A nanobody against the aspartate carbamoyltransferase regulatory chain

The target was the aspartate carbamoyltransferase regulatory chain from Staphylothermus marinus.

Target sequence: MNPTNLSKYPNKLIVSKIRNGIVIDHIPAGKALKVLRVLGITGSEGLRVALVMNVESRKLGRKDIVKIEEKFLSMKELSLIALIAPTATINVIKEYKVVEKQRVEPPSIVKGLIKCPNPTCISRKKNEPIKSLFKLKSTNPIMLECQYCGYVLKGDEIEDYIES

Starting nanobody, numbered sequentially rather than by an antibody scheme: DVQLVESGGGLVQPGGSLRLSCAASGFTFSKYFMGWFRQAPGKEREFIGSIGSRDGETFYAVSEKGRFTISRDNSKNTLYLQMNSLRPEDTAVYYCAATRRTGGSYDYYWGQGTLVTVSS

The two are predicted to dock like this:
């Protein structure tokens, strides 16, 4: 990148437009790194990734943005983003144009994606082939109730219990 | 001491009905999250459904939708499982489970089970 070009044009876009891929917009400020983590992006994949943090947002006051070239989201990845960044908007880009735009929606049933924090829950027992099972109880804040033991995960707690 | 005792199992013909009970003692029943599981011989334990303490809302495993009903009677400290349209595949030991929250801890308890046999 040529720093001289950036300094001459202070109102210019912080990050170049992408040709093909996704833009994850309206991420709550401070959550962009968690979004990359749930997508399994460590920086060694050879993907061009731009991360913009703590910029102004009319909707949120402040937001983060993630741009990823040559990547599109699976249903699992959409579900995880919806749980940790429920305000996020997914923009699918093809040939420099937004061809699809949608706000994430948390799934009503969450199976196998979130670890139950209760260490005595049946889903936490070794040698029990039972996946975690949560019911969505609220969307603002996100609240998940374990259907085996009744533990309620809510808000920022959820991101600490994502299954890897 | 916390005890859960299932009852109401037995032999029933295909297409029949049974109502299982789980009597609870040793804790404040109305505040706990409860559910039903079953285990057929040689098979893994299977979740049937749950009933929440706070809102009393039920959740059912997809395979059991429409045939089984979970309810609770807090005045009798009893959890129920109404099973209709029974099939031979429903033959299993049925267990109730309960979660008690005490001082930030979640304690999980199981009953000893009651056998349901569906056979002609």
């Amino acid at each position: 990148m040529n720093p001289t070009n950036l300094s001459k044009y202070p109102n210019k876009l912080i990050v170049s437009k992408i040709r093909n891929g996704i833009v994850i917009d309206h991420i709550p400020a401070g959550k962009a790194l968690k979004v990359l983590r749930v997508l399994g992006i460590t920086g060694s994949e050879g993907l061009r990734v731009a991360l913009v943090m703590n910029v102004e947002s009319r909707k949120l006051g402040r937001k983060d943005i993630v741009k990823i070239e040559e990547k599109f989201l699976s249903m699992k990845e959409l579900s995880l983003i919806a749980l940790i960044a429920p305000t996020a908007t997914i923009n699918v880009i093809k040939e420099y144009k937004v061809v699809e735009k949608q706000r994430v929606e948390p799934p009503s049933i969450v199976k196998g994606l979130i670890k139950c924090p209760n260490p005595t829950c049946i889903s936490r027992k070794k040698n029990e082939p039972i996946k975690s099972l949560f019911k969505l109880k609220s969307t603002n804040p996100i609240m998940l109730e374990c259907q085996y033991c009744g533990y309620v995960l809510k808000g920022d707690e959820i991101e600490d219990y994502i299954e890897s | 001491d916390v005890q859960l005792v299932e009852s109401g199992g037995g032999l029933v013909q295909p297409g029949g009905s049974l109502r299982l009970s789980c009597a609870a003692s040793g804790f404040t029943f109305s505040k706990y999250f409860m559910g039903w599981f079953r285990q057929a011989p040689g098979k893994e334990r299977e979740f049937i459904g749950s009933i929440g303490s706070r809102d009393g809302e039920t959740f059912y495993a997809v395979s059991e939708k429409g045939r089984f009903t979970i309810s609770r009677d807090n005045s009798k400290n009893t959890l129920y499982l109404q099973m209709n349209s029974l099939r031979p595949e429903d033959t299993a030991v049925y267990y109730c489970a309960a979660t008690r929250r005490t001082g930030g801890s979640y304690d999980y308890y199981w009953g000893q089970g009651t056998l349901v046999t569906v056979s002609s």

Nothing was measured at the bench; all structures and effects on binding were computed.

Predicted affinity following F33H turned out far lower than for the starting design, the first parent. In CDR1, F33 had rested against target E145 and the stretch from Q147 to G150. With histidine, the nanobody could not be placed reliably. The smaller, more polar ring may have covered that patch less well, and the change was dropped.

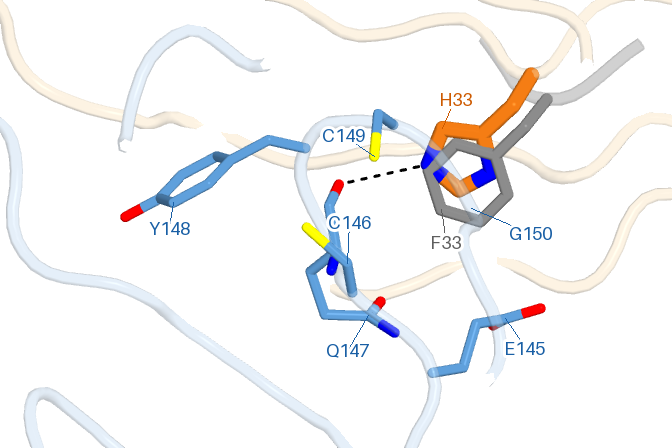
F33H beside target E145 to G150, with the old side chain in gray, the new one in orange and target residues in blue. Dashes in these pictures mark polar contacts in a single prediction; the text goes by what most predictions agree on, which may be fewer bonds.

For F33L, the prediction was a large loss of binding. Leucine kept the position hydrophobic but gave no trustworthy complex, which suggested that the target surface around Q147 and Y148 suited the breadth of a flat ring better than a branched chain.

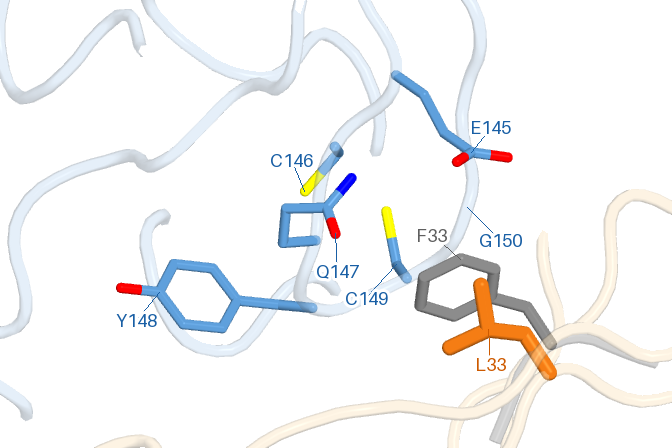
F33L with target residues E145 to G150.

The complex bearing D55H was predicted to be far looser than the parent's. In CDR2, D55 had formed a salt bridge with target K137, which a mostly neutral histidine could not reproduce. No dependable structure emerged, however, so it was unclear whether the bridge itself mattered.

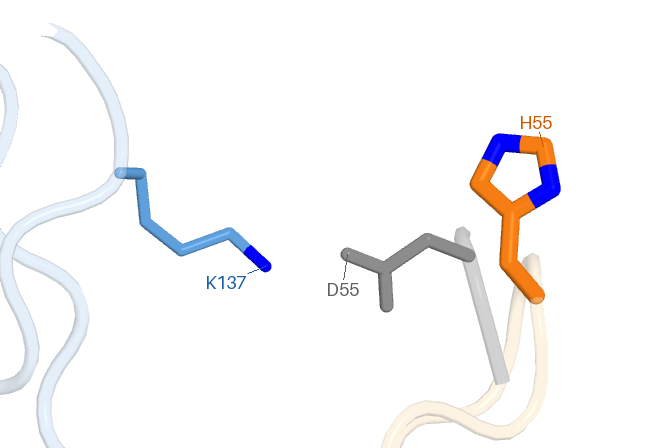
D55H near target K137.

Computed affinity following E57D and Y108Q came out higher, and this variant became the parent. The shorter D57 in CDR2 retained the salt bridges to target K135 and K137. In CDR3, Y108 had lain against target Y148 and C149 and hydrogen-bonded to the Y148 backbone. Q108 kept that bond, added another to the backbone of target I122, and bonded through its own backbone to target T120. An amide, able to both donate and accept, plausibly suited these exposed backbone groups, although neither change was tested alone.

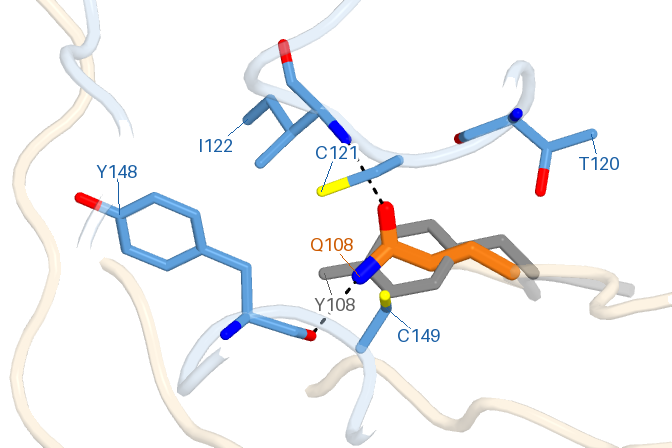
Y108Q among target T120, C121, I122, Y148 and C149.

Together, F33D, D57Q and D107N were predicted to reduce binding sharply. They put a charge in place of the CDR1 ring, neutralized the partner of target K135 and K137, and altered a residue that only grazed target T120. The binding mode became uncertain. Given the earlier variants, losing F33 was the likeliest cause.

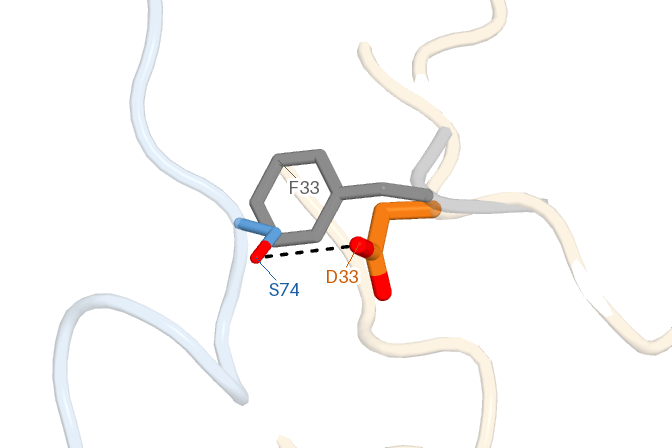
F33D near target S74, with the old binder laid onto the new pose.

With Y106F, D107K and Q108W, the modelled complex was much looser than the parent's. F106 still lay against target N118 and Y151 but lost the backbone bond to target T120, and K107 made no lasting contact. W108 traded glutamine's hydrogen bonds for packing against target C121, I122, Y148 and C149. Binder T99 also lost its bond to the target C149 backbone. New bonds from binder S50 and T58 apparently did not make up for these losses in CDR3.

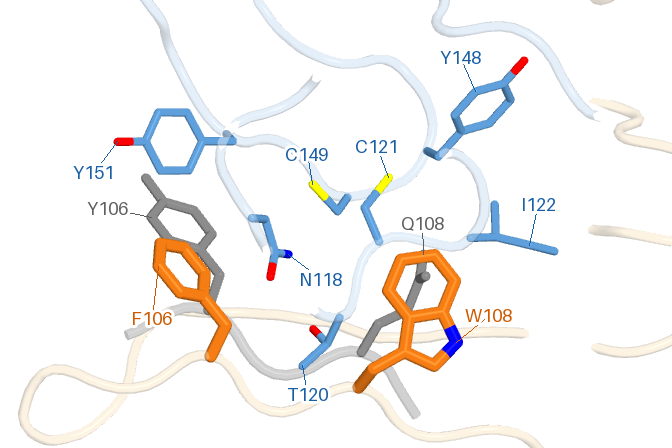
Q108W and Y106F with target N118, T120 to I122, Y148, C149 and Y151.

Predicted affinity after K31E, R54G and D107K was slightly higher, and all three were carried forward. Binder positions 31 and 54 had no stable hold on the target before or after, and position 107 still only brushed target T120, so the contacts did not explain the gain. Binder D55 lost its salt bridge to target K137, suggesting that this pairing was dispensable.

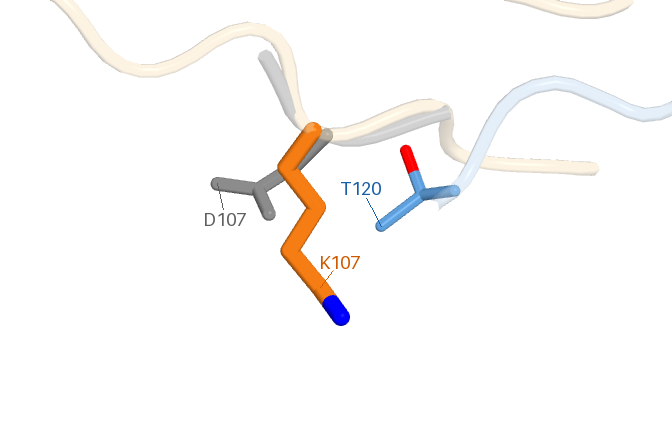
D107K next to target T120.

For D57W, K107N and Q108F, the prediction was greatly reduced binding, with no reliable placement of the nanobody. Tryptophan removed the charge facing target K135 and K137, while phenylalanine had no polar group to offer the backbones of target I122 and Y148. Either could have contributed.

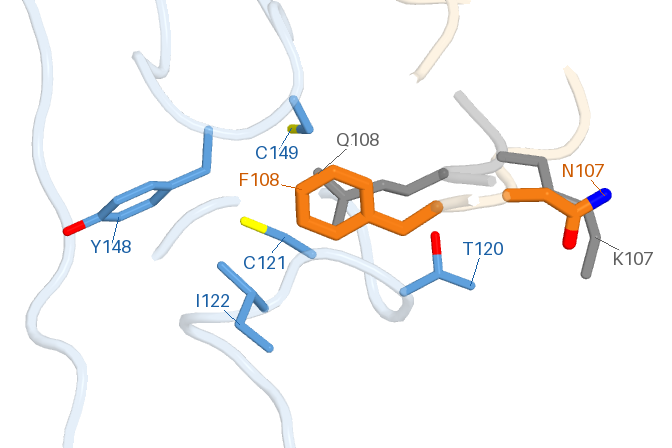
Q108F and K107N with target T120 to I122, Y148 and C149.

The complex bearing Y32L was predicted to be tighter, making this variant the new parent. Neither side chain at this CDR1 position engaged the target consistently, and binder D57 lost its salt bridge to target K135. The contacts offered no explanation, though leucine might have altered how the loop presented the neighboring F33.

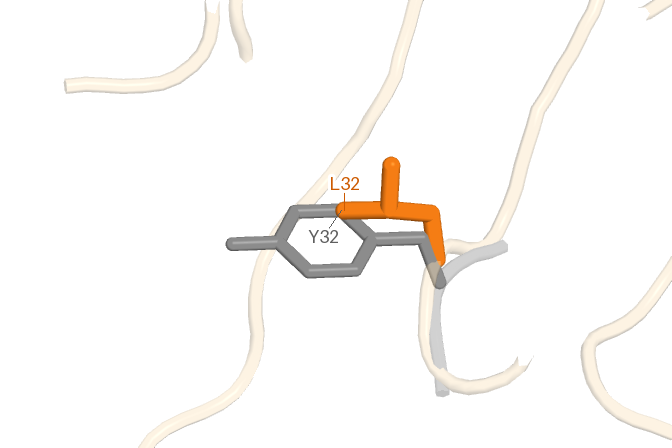
Y32L, with no target residue close enough to be drawn.

Expected affinity following Y106F and Q108A fell far below the parent's. F106 stayed against target N118 and Y151, lost touch with target G150 and gained a backbone bond to target T120. A108 also held on to T120, but its methyl group could not bond to the backbones of target I122 and Y148. Those missing bonds seemed the likelier cause, although the loss of the Y106 hydroxyl could not be ruled out.

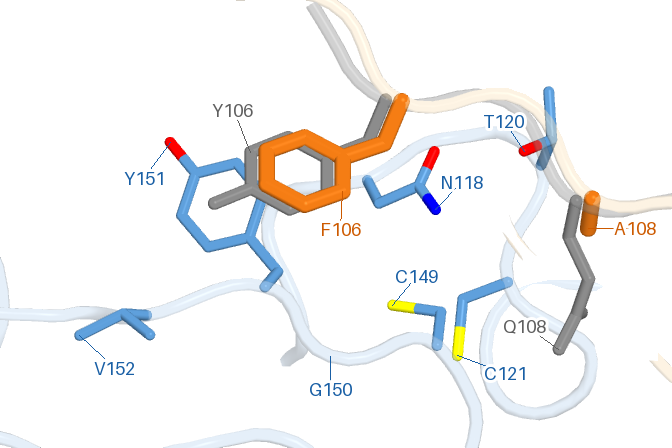
Y106F and Q108A with target N118, T120, C121 and C149 to V152.

On its own, Q108W was predicted to weaken binding severely. The indole pressed against target T120, I122, Y148 and C149, but all of glutamine's hydrogen bonds disappeared, as did the bond from binder T99 to the target C149 backbone. This single change was the clearest sign that bulk could not substitute for polar contacts here.

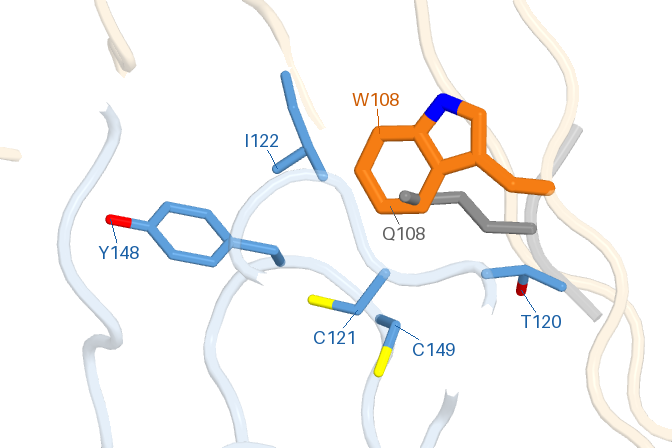
Q108W among target T120 to I122, Y148 and C149.

The modelled complex carrying F33V and F59S was far looser than the parent's. V33 only skimmed target C149 and G150, leaving most of the ring's patch uncovered. In CDR2, F59 had lain across target I109, L133 and Q147, whereas serine offered just a hydrogen bond to Q147. Binder T99 again lost its bond to target C149. Removing two rings probably cost too much nonpolar contact.

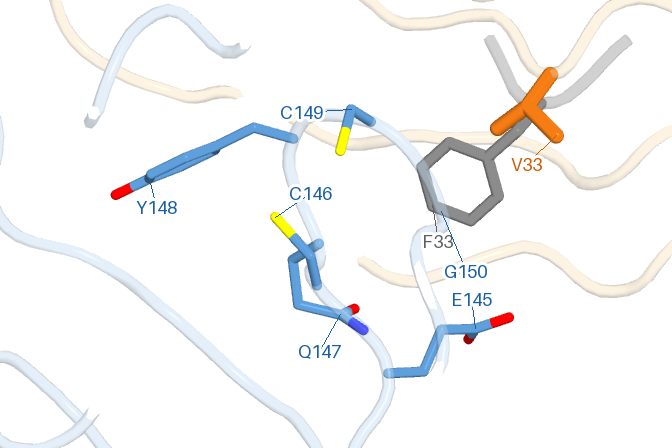
F33V facing target E145 to G150.

Computed affinity following K107S was essentially unchanged, and the parent kept its lysine. Both side chains only brushed target N118 and T120, as would fit a tolerant position at the rim of the interface.

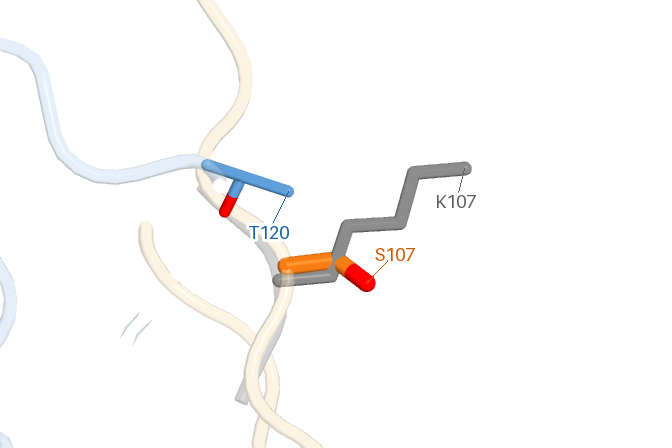
K107S next to target T120.

For S50T, the prediction was reduced binding. In CDR2, S50 had hydrogen-bonded to target Q147, and threonine bonded to that residue's backbone instead. Binder F47 lost its contact with target Q147, and binder F33 its contact with target E145. The added methyl group may have crowded a closely fitted spot and disturbed both rings.

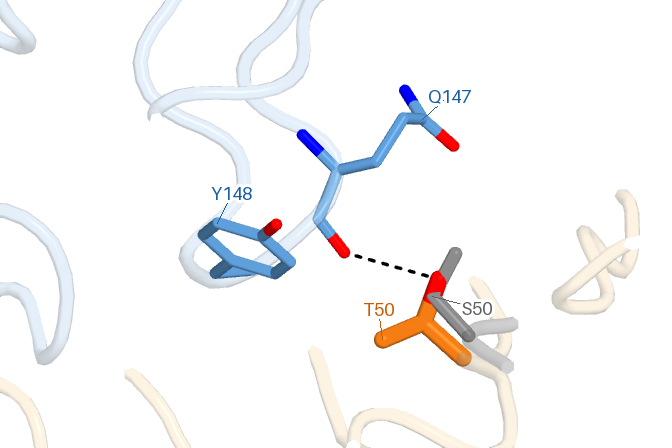
S50T beside target Q147 and Y148.

The complex with S50Q and T99L was predicted to be much looser, and its geometry could not be trusted. In CDR3, T99 had touched target C149 and bonded to its backbone. Leucine lacked the hydroxyl for such a bond, and glutamine at binder position 50 needed more room than serine beside target Q147. Both sites probably preferred small polar residues, but their effects could not be separated.

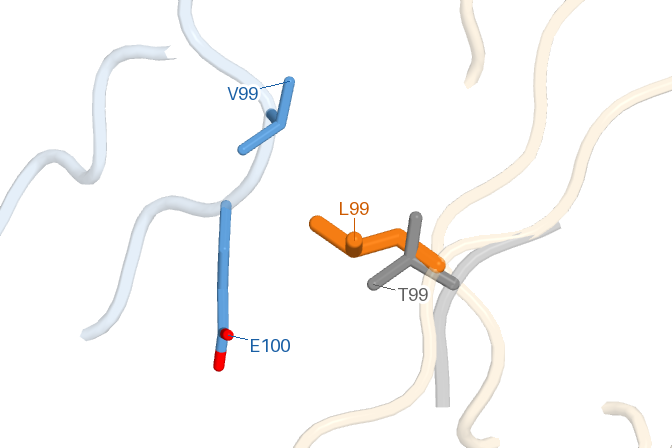
T99L near target V99 and E100, with the old binder laid onto the new pose.

Predicted affinity after F59Y stayed about the same, so F59 was retained. Tyrosine covered the same target residues, I109, L133 and Q147. The ring seemed to do the work, with the hydroxyl simply tolerated.

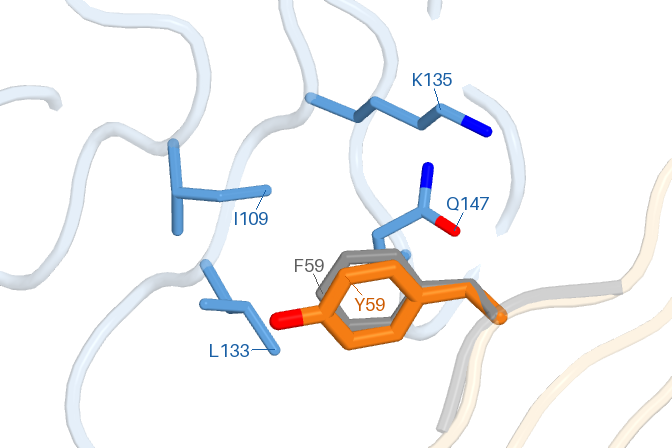
F59Y with target I109, L133, K135 and Q147.

The pair T58E and F59V was predicted to reduce binding. Binder position 58 made only glancing contact with target K135 either way. V59 touched target K135 and Q147 but no longer reached the hydrophobic I109 and L133. That loss probably outweighed the restored salt bridge from binder D57 to target K135, though E58 may have contributed.

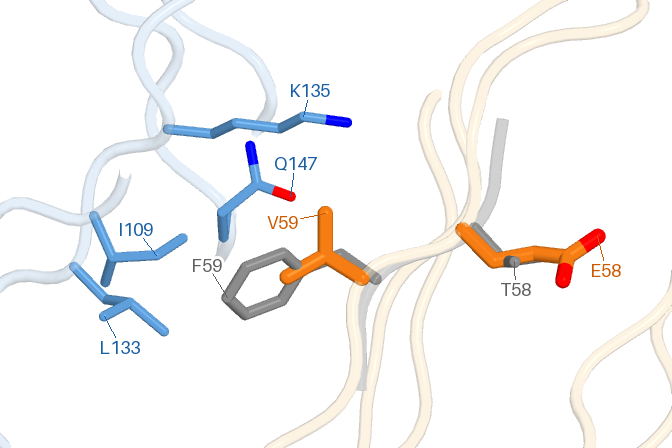
F59V and T58E with target I109, L133, K135 and Q147.

The complex bearing E31S and F33H was computed to be slightly looser, and the parent stood. Binder position 31 still made no lasting contact. H33 lay against target C149 and G150 and bonded to the target Q147 backbone, but gave up the packing on target E145 and Y148. Histidine thus seemed a partial substitute for phenylalanine. The penalty was much milder than for F33H in the starting design, suggesting that its cost depended on the surrounding sequence.

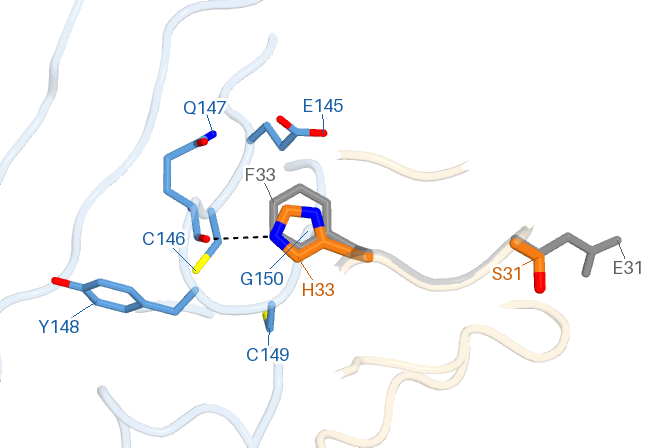
F33H and E31S with target E145 to G150.

The best design overall was the parent established by Y32L, which carried K31E, Y32L, R54G, E57D, D107K and Y108Q. It was predicted to bind far better than the start, and its interface was modelled with confidence.

Final sequence: DVQLVESGGGLVQPGGSLRLSCAASGFTFSELFMGWFRQAPGKEREFIGSIGSGDGDTFYAVSEKGRFTISRDNSKNTLYLQMNSLRPEDTAVYYCAATRRTGGSYKQYWGQGTLVTVSS

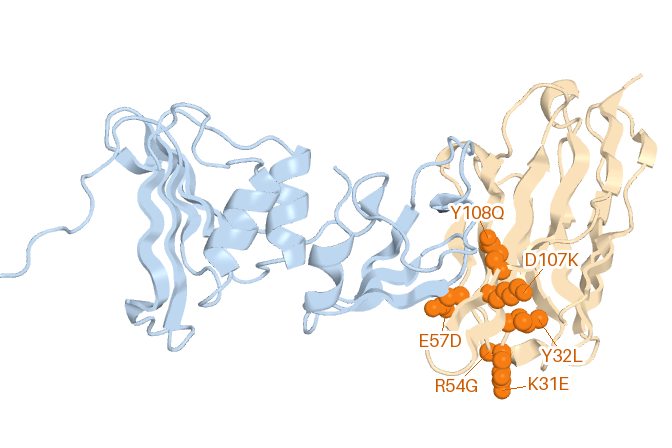
The whole final complex, with the target in pale blue, the binder in pale orange and side chains that differ from the start as orange spheres.

Against this target, the predictions favored aromatic packing combined with well-placed hydrogen bonds. On the binder, that meant phenylalanine at 33 over target E145 and Q147 to G150, and phenylalanine or tyrosine at 59 over target I109 and L133. It also meant glutamine at 108 to bond with the backbones of target I122 and Y148, serine at 50 beside target Q147, and probably threonine at 99 against target C149. Binder Y106 covered target N118, G150 and Y151 but was never changed alone. Framework residues F37, E44, R45, F47 and W110 completed the interface and were never varied.

The predictions tolerated lysine or serine at binder position 107, and the CDR2 salt bridges to the target's lysines were not among the final design's steady contacts. Leucine was preferred to tyrosine at 32 for reasons the contacts did not reveal. The changes to avoid were those that removed the ring at 33 or 59, enlarged the side chain at 50, or replaced the amide at 108 with one unable to make its hydrogen bonds.